The target is a Helicobacter protein containing a DUF2147 domain, and the sequence used here may cover only one domain of it. The binding site is made mostly of strands and loops. The binder is a 71-residue miniprotein that meets this site mainly with its N-terminal loop and second helix.

Target sequence: MKIIIYLIIFAMQLFADTKINENDINGIWEIPEEIEGFASIGEIFTQDKIAHAYAFAYAKKAGDKLVPRILDDENKNANNLKGKIFLSNLEFNGKKWVNGRIYNPNNGGVYYAEAHLSQDKNTLFIKTSIDSFGIIGITLKWYRIQDTKYTPLNHDEVIMIDELKENK

Starting binder: QRYPFFSDKLDFDLDREVEVVRAQIKAVEDDDGIDGGVKAAALDALRALLDEVIAFRELQAEGRARWRAAQ

Predicted starting complex, target first:
């Protein structure tokens, strides 16, 4: 009887889901780029229960390592987005982040966004769609950065990109 | 130059997406094997989706025009 109880307790612990909390999305994220071996570096932060993402740095991949590069005048589009929130309105529902909006400056589109974390919390899956039902779209993957050499901006300096201000 | 994480993956052919949804509506309409209540519910959902795709196409065209004007 007692041995069976211990086996049940151990089995329950082995199959317990990892708890995902509202602030688990916060941190520094590698945002992969399709252009050879580059990534944007962004921060997700939560303010008044709403999660926001902005970019603040640019990096080149050297094998498995990121080598930071400063956004400069030669990368005008990256400089135009530095410190600007392009993914916002993410609301935690106890399991995932819903009702988000993400802006694409390449085509002017504002998409619906819904995000969830991997079990180890180091991969963020962002399901984007043109429709509110989540049917026509793609899923983006962002990777958590643990490296302390990235210094995010002061949130007083971070502003909403104009296209997201229209609540669309 | 463009910011790569806003890549072509988020640049849908919206005229094509509209036609795909219209084709699905037609396929459901023409399938006499679908129960009438189920058919009506499926068509309502597909028409709501079609409305949103058309609305997105209009907003994206406006957003692109604003972006070009700001350059």
């Amino acid at each position: 009887m007692k041995i069976i109880i211990y086996l049940i307790i151990f089995a329950m612990q082995l199959f317990a889901d990892t708890k995902i909390n509202e602030n688990d999305i916060n941190g520094i994220w590698e945002i992969p780029e399709e252009i050879e071996g580059f990534a944007s570096i962004g921060e997700i932060f939560t303010q008044d229960k709403i999660a926001h993402a902005y970019a603040f740095a640019y990096a080149k991949k050297a094998g498995d390592k990121l080598v930071p590069r400063i956004l400069d005048d030669e990368n005008k589009n990256a400089n135009n987005l530095k410190g600007k929130i392009f993914l916002s309105n993410l609301e935690f529902n106890g399991k995932k982040w819903v009702n988000g909006r993400i802006y694409n400056p390449n085509n002017g589109g504002v998409y619906y966004a819904e995000a969830h974390l991997s079990q180890d919390k180091n991969t963020l899956f962002i399901k984007t769609s043109i429709d509110s039902f989540g049917i026509i779209g793609i899923t983006l993957k962002w990777y958590r950065i643990q490296d302390t050499k990235y210094t995010p901006l002061n949130h007083d300096e971070v502003i909403m990109i104009d296209e997201l201000k229209e609540n669309k | 130059q463009r910011y790569p994480f806003f890549s072509d993956k988020l640049d849908f052919d919206l005229d094509r997406e509209v036609e795909v949804v219209r084709a699905q509506i037609k396929a459901v309409e023409d399938d006499d094997g679908i129960d009438g209540g189920v058919k009506a519910a499926a068509l309502d959902a597909l028409r709501a989706l079609l409305d949103e795709v058309i609305a997105f196409r209009e907003l994206q065209a406006e957003g692109r025009a604003r972006w070009r004007a700001a350059q």

All structures and binding outcomes below are computed, and none has been measured. Each variant is built from the best design so far, the incumbent, and compared with it.

## Phe6Thr and Ala45Phe

The binder's Phe6, in the loop, rests against target Phe86, Tyr103, Asn104 and Pro105, while its Ala45, in the second helix, makes no lasting contact. If Phe6Thr and Ala45Phe are made, binding to the target is likely to be better, and this variant becomes the incumbent.

Thr6 lies against target Asn106, and Phe45 reaches target Phe133 and Ile135. Covering those hydrophobic side chains plausibly outweighs the loss of the ring at position 6, though the swaps are not tested separately.

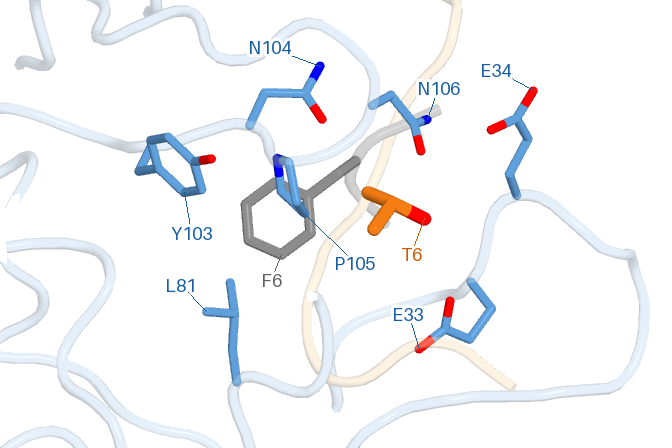
Phe6Thr near target Tyr103, Asn104, Pro105 and Asn106, with the old side chain gray, the new one orange and target residues blue. These views use one predicted model apiece and draw its polar contacts as dashes; the text goes by what most predictions agree on, which may be fewer bonds.

## Thr6Ile

The binder's Thr6 leans on target Asn106. With Thr6Ile, predicted binding holds steady, so threonine stays. Ile6 only grazes target Glu33, Pro105 and Asn106, suggesting that extra hydrophobicity achieves little unless it is buried.

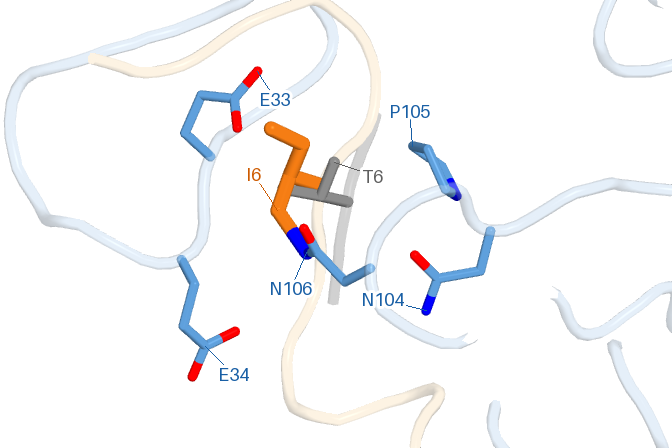
Thr6Ile near target Glu33, Pro105 and Asn106.

## Ala23Asp and Gly63Ala

The binder's Ala23, in the first helix, is clear of the target, and its Gly63, in the second, brushes target Gly108. The combined Ala23Asp and Gly63Ala change is predicted to help binding, and both swaps are kept.

Neither residue gains a contact, although binder Gln60 now hydrogen-bonds to the backbone of target Asn107. Alanine favors a helix more than glycine does, so a steadier helix is one possible reason.

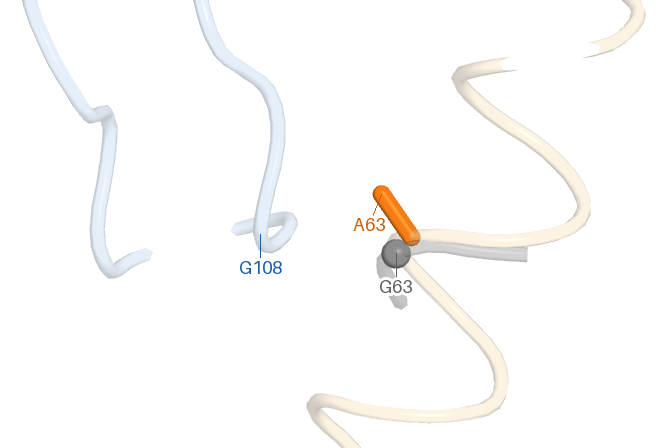
Gly63Ala beside target Gly108.

## Phe5Gly, Thr6Phe and Ser7Lys

The binder's Phe5 sits among target Phe86, Ile102, Tyr103, Asn104 and Leu140, while its Thr6 and Ser7 only skim the surface. Combining Phe5Gly, Thr6Phe and Ser7Lys likely favors complex formation, giving a new incumbent.

Phe6 takes over much of the old ring's pocket, meeting target Phe86, Ile102, Asn104, Pro105 and Leu140. On either side, Gly5 hydrogen-bonds through its backbone to target Glu33, and Lys7 pairs backbones with target Pro32. The loop appears to keep its aromatic anchor while gaining a better backbone fit.

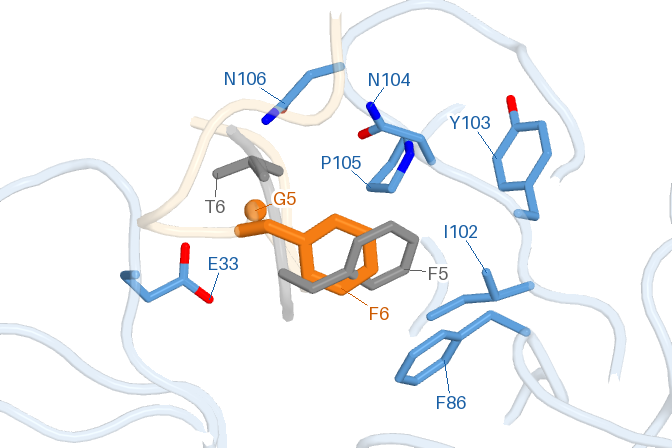
Thr6Phe and Phe5Gly among target Glu33, Phe86, Ile102 and Pro105.

## Gln1Trp and Leu10Val

The binder's Gln1 grazes target Glu33 and Ile35. Its Leu10 makes backbone hydrogen bonds to target Asn104, Asn107 and Tyr111, and nestles against Asn104, Tyr111, Thr128 and Ile138. If Gln1Trp and Leu10Val are made, binding is likely to be comparable, and the incumbent stands.

Val10 preserves the backbone bonds but packs only against Tyr111. Trp1 meets target Asp73, and binder Arg2 forms a salt bridge with target Glu34, so gains may offset losses.

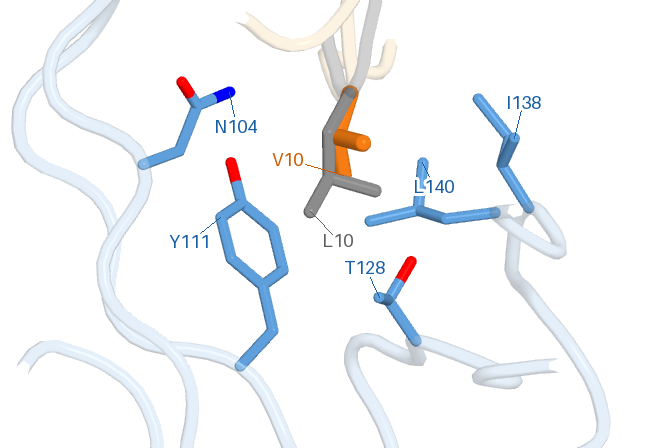
Leu10Val near target Asn104, Tyr111, Thr128 and Ile138.

## Asp44Glu

The binder's Asp44, in the second helix, lies outside the interface. With Asp44Glu, modelled binding is essentially unchanged, and the swap is dropped. Glu44 carries the same charge and also misses the target, which probably explains the tie.

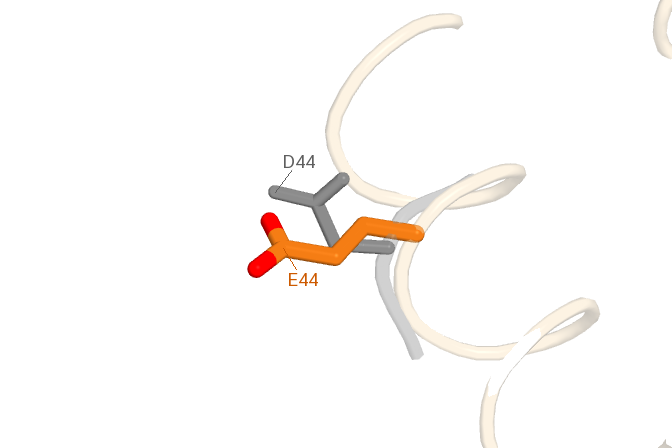
Asp44Glu, with no target residue close enough to be drawn.

## Arg2Leu and Leu49Ala

The binder's Arg2 lightly touches target Glu33 and Asp73, and its Leu49, in the second helix, fits against target Asp131, Ile135 and Ile136. The Arg2Leu and Leu49Ala change is predicted to hurt binding severely, and is discarded.

The variant has no reliable modelled placement, so its contacts cannot be read. Shrinking a well-packed leucine could leave a gap, but the loss of the arginine may also matter.

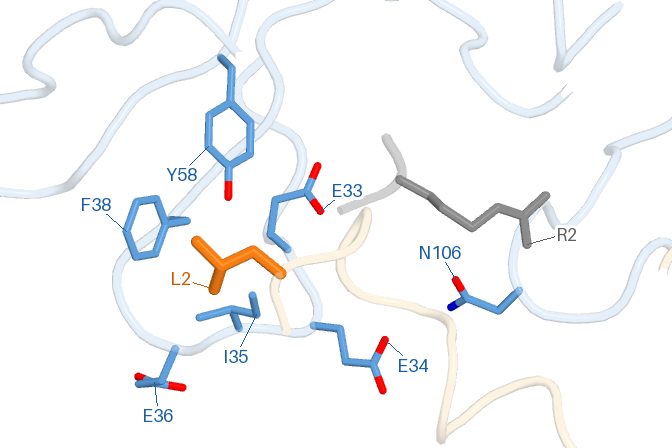
Arg2Leu near target Glu33, Glu34 and Ile35, with the variant laid onto the earlier design's pose.

## Leu49Phe

The binder's Leu49, still facing target Asp131, Ile135 and Ile136, is now swapped alone. Leu49Phe likely disfavors complex formation strongly, so leucine remains.

Again the binding arrangement is uncertain. This single swap shows that hydrophobicity is not enough here, and a rigid ring may simply be the wrong shape for the space.

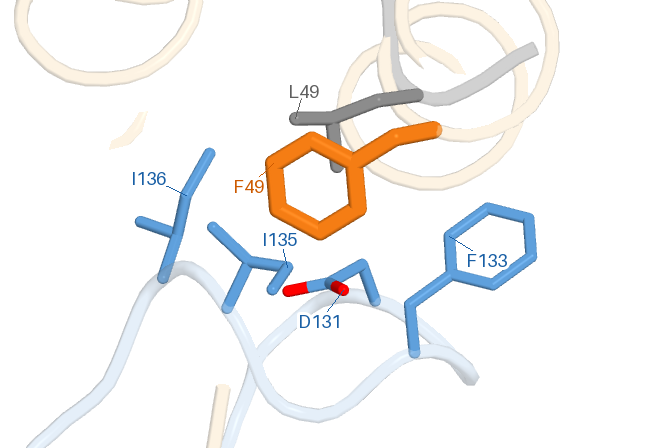
Leu49Phe near target Asp131, Phe133, Ile135 and Ile136, with the variant laid onto the earlier design's pose.

## Leu59Arg

The binder's Leu59, in the second helix, has no consistent target partner. If Leu59Arg is made, binding is likely to be better, and the variant takes over as incumbent.

Arg59 only brushes target Tyr112 and Ile130, but the binder settles differently. Its Lys7 leaves target Pro32 and forms salt bridges with Glu33 and Glu34. The benefit may come from this charge pairing, though the contacts do not explain how the distant swap brings it about.

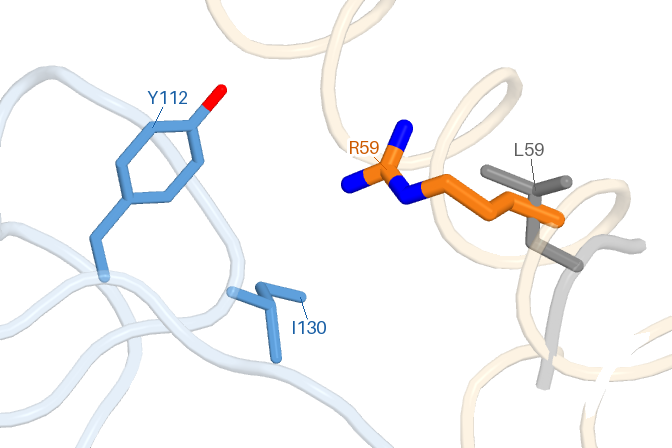
Leu59Arg near target Tyr112 and Ile130.

## Phe6Tyr, Asp8Tyr and Trp67Ser

The binder's Phe6 occupies the pocket of target Phe86, Ile102, Pro105 and Leu140, and its Asp8 makes a backbone hydrogen bond to target Glu34 despite their like charges. Its Trp67 covers target Asn106, Asn107 and Gly108 and hydrogen-bonds to the Pro105 backbone. With Phe6Tyr, Asp8Tyr and Trp67Ser, predicted binding weakens sharply, and none is kept.

The binder moves: Tyr6 hydrogen-bonds to the backbones of target Tyr103 and Asn104, while Tyr8 takes over Ile102 and Leu140. Ser67 loses hold of the target, and binder Lys7 loses its bridge to Glu33. The new contacts apparently cannot repay these losses.

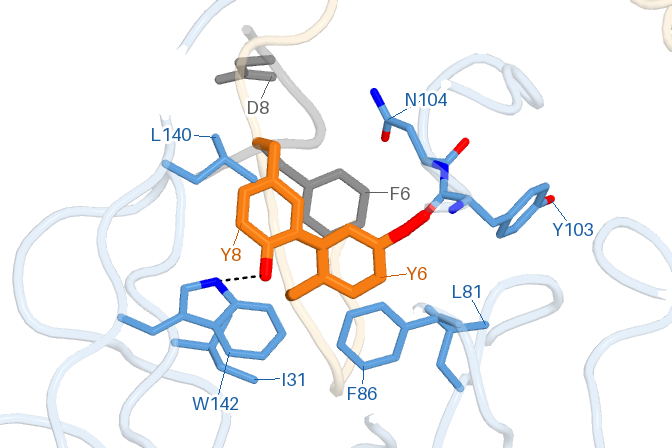
Phe6Tyr and Asp8Tyr near target Phe86, Tyr103, Asn104 and Leu140, with the old binder laid onto the new pose.

## Arg2Gln and Lys7His

The binder's Arg2 sits near the like-charged target Lys61, and its Lys7 bridges to target Glu33 and Glu34. The Arg2Gln and Lys7His change is expected to hurt binding, so the incumbent stays.

In an altered pose, Gln2 meets target Asn106, and His7 retains only a backbone hydrogen bond to target Asn104. Histidine is shorter and mostly uncharged, and losing the salt bridges probably costs more than removing the repulsion saves.

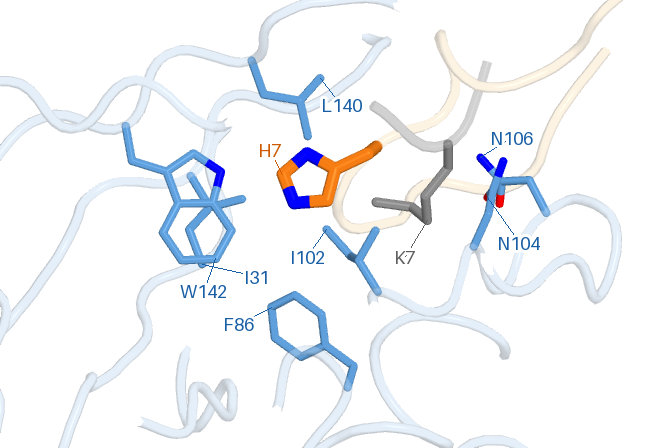
Lys7His near target Phe86, Ile102, Asn104 and Asn106.

## Lys9Tyr and Leu49Ile

The binder's Lys9 grazes target Ile138, and its Leu49 lies against target Asp131, Ile135 and Ile136. Pairing Lys9Tyr with Leu49Ile likely disfavors complex formation by a wide margin, and both are rejected.

The binder repositions, with Tyr9 on target Ile138 and Leu140 and binder Lys7 no longer bridging to Glu34. Ile49 touches target Phe133 and Ile135 but loses Asp131 and Ile136. This fits a need for leucine's particular shape, although Tyr9 could share the blame.

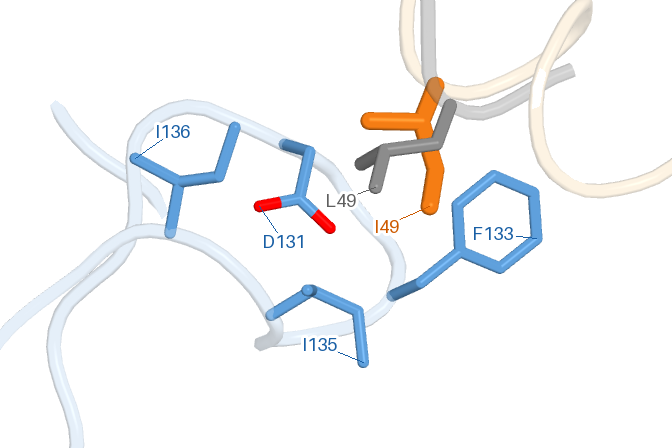
Leu49Ile near target Asp131, Phe133, Ile135 and Ile136.

## Lys7Leu, Glu17Arg and Glu52His

The binder's Lys7 pairs with target Glu33 and Glu34, and its Glu17 touches target Ile136. Its Glu52 hydrogen-bonds to both the side chain and backbone of target Ser132. If Lys7Leu, Glu17Arg and Glu52His are made, binding is likely to be much poorer, so the incumbent is retained.

Arg17 still touches Ile136, but His52 makes neither bond to Ser132. As the pose changes, Leu7 turns toward target Ile102, and binder Phe6 loses Ile102, Pro105 and Leu140. Leucine may be competing for the hydrophobic pocket while also giving up the salt bridges.

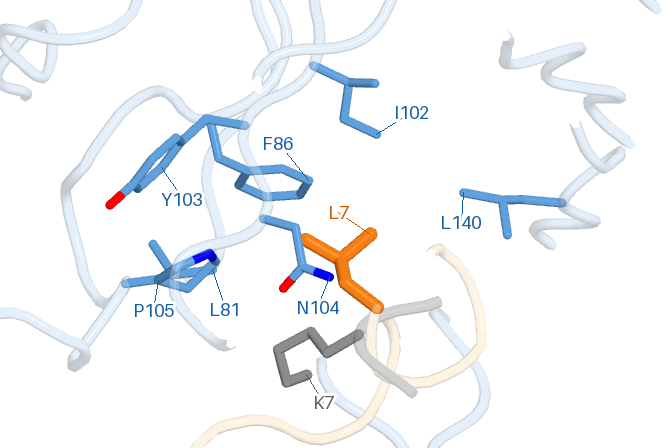
Lys7Leu near target Phe86, Ile102, Asn104 and Leu140.

## Gln60Asp

The binder's Gln60, in the second helix, hydrogen-bonds to the backbone of target Asn107. With Gln60Asp, computed binding holds steady, and glutamine is left in place.

The shorter Asp60 loses that bond and just reaches target Gly109 and Tyr111. The bond seems dispensable, perhaps because binder Arg64 now rests against Asn107.

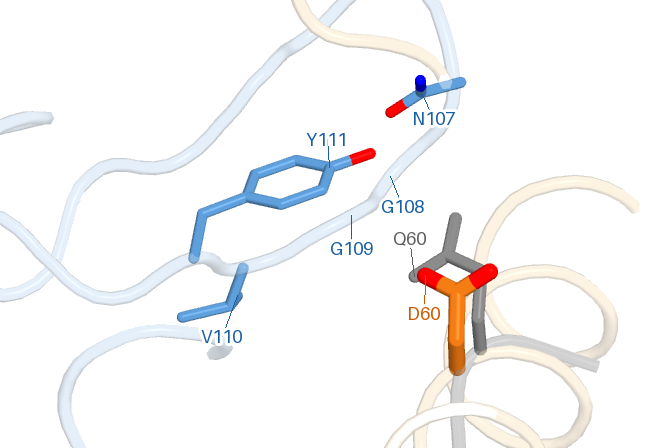
Gln60Asp near target Asn107, Gly109 and Tyr111.

## Phe12Leu and Phe56Trp

The binder's Phe12 and Phe56 both press on target Tyr111 and Ile130, with Phe12 also reaching Gly137 and Ile138. The Phe12Leu and Phe56Trp change is predicted to hurt binding greatly, and is set aside.

Leu12 keeps only Ile130. Trp56 holds its contacts and adds a hydrogen bond to the backbone of target Val110, but the binder moves and its Lys7 loses the bridge to Glu33. The two phenylalanines may fit this patch as a pair, which resizing disrupts.

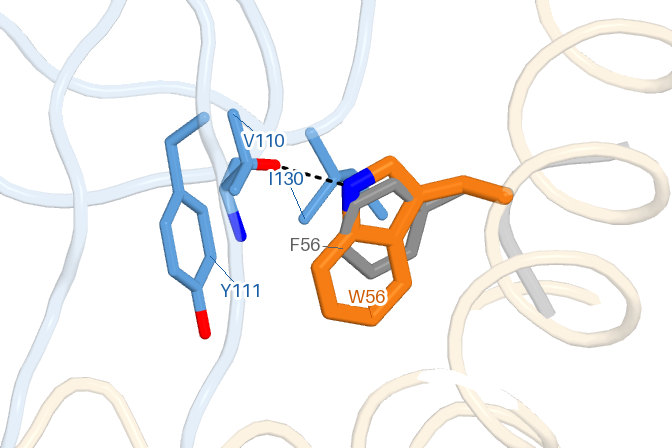
Phe56Trp near target Val110, Tyr111 and Ile130.

## Leu10Trp and Phe56Met

The binder's Leu10 sits against target Tyr111, Thr128 and Ile138, and its Phe56 against target Tyr111 and Ile130. Making Leu10Trp with Phe56Met likely disfavors complex formation heavily, leaving the incumbent in place.

Trp10 spreads onto target Ile102 and Leu140 but loses the backbone bond to Tyr111, and binder Phe6 loses Ile102. Met56 trades Tyr111 for Tyr112. The large indole may crowd the loop while methionine gives up an aromatic contact, so touching more residues need not mean fitting better.

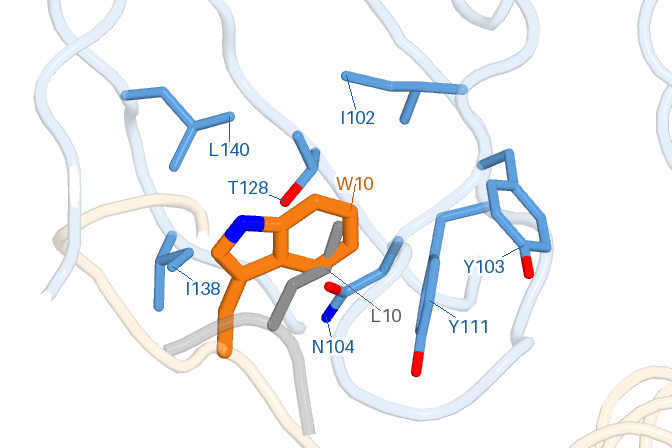
Leu10Trp among target Ile102, Tyr111, Thr128, Ile138 and Leu140.

## Ala48Lys and Gln60Met

The binder's Ala48 touches target Phe133, and its Gln60 bonds to the backbone of target Asn107. If Ala48Lys and Gln60Met are made, binding is likely to be poorer, and neither is carried forward.

Lys48 still meets Phe133, and Met60 lies on target Asn107 and Gly109 without the hydrogen bond. Since Gln60Asp loses that bond at no predicted cost, a likelier cause is the accompanying change of pose, which breaks the bridge from binder Lys7 to target Glu33.

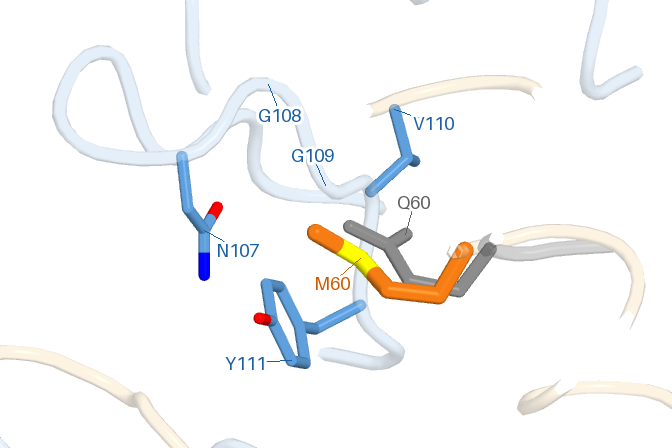
Gln60Met near target Asn107, Gly108 and Gly109.

## Asp11His and Glu52Trp

The binder's Asp11 hydrogen-bonds to target Asn107, and its Glu52 to target Ser132. With Asp11His and Glu52Trp, predicted binding weakens greatly, and the incumbent is kept.

His11 only skims target Asn107 and Tyr111. Trp52 lies against target Tyr112, Ser132 and Phe133 without hydrogen bonds. As with His52, a ring seems a poor substitute for a carboxylate that accepts bonds from the serine, though neither variant isolates position 52.

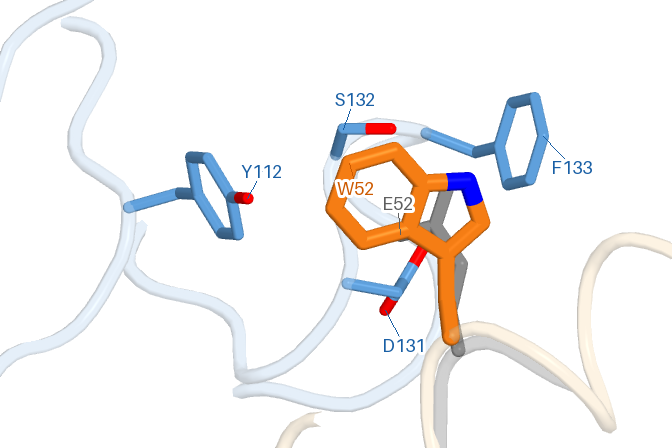
Glu52Trp near target Tyr112, Ser132 and Phe133.

## The resulting design

The best design overall is the Leu59Arg variant, which differs from the start by Phe5Gly, Ser7Lys, Ala23Asp, Ala45Phe, Leu59Arg and Gly63Ala. It is predicted to bind far better than the starting binder, with a confidently modelled interface.

Final binder: QRYPGFKDKLDFDLDREVEVVRDQIKAVEDDDGIDGGVKAAALDFLRALLDEVIAFRERQAEARARWRAAQ

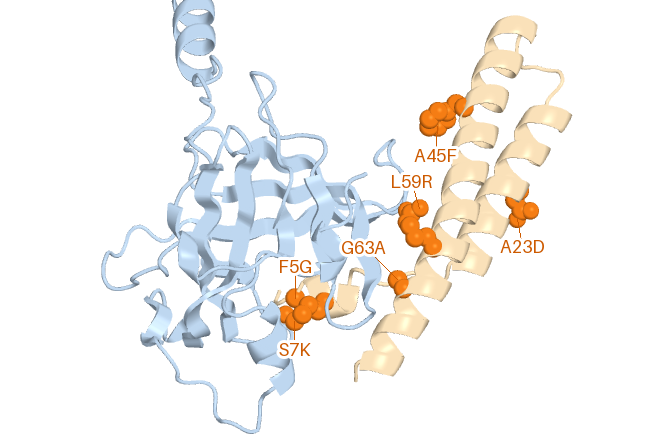
The final complex, with the target pale blue, the binder pale orange and side chains that differ from the start shown as orange spheres.

In the binder's loop, the predictions favor a phenylalanine in the pocket formed by target Phe86, Ile102 and Leu140, best supplied by Phe6 between a flexible Gly5 and a positive Lys7 that can reach target Glu33 and Glu34. Binder position 10 suits a modest aliphatic side chain, with its backbone bonded to target Asn104, Asn107 and Tyr111. Binder Phe12 and Phe56 together cover target Tyr111 and Ile130.

Along the binder's second helix, the predictions favor aromatic Phe45 against target Phe133 and Ile135, leucine specifically at 49, a hydrogen-bond acceptor such as Glu52 for target Ser132, and Trp67 over target Asn106 to Gly108. Arginine beats leucine at binder position 59, while positions 44 and 60 tolerate the acidic swaps tried. Because most swaps come in groups, many of these preferences are inferences. The predictions argue against replacing Leu49, removing the charge of Lys7, and forcing larger rings into positions that already pack or hydrogen-bond well.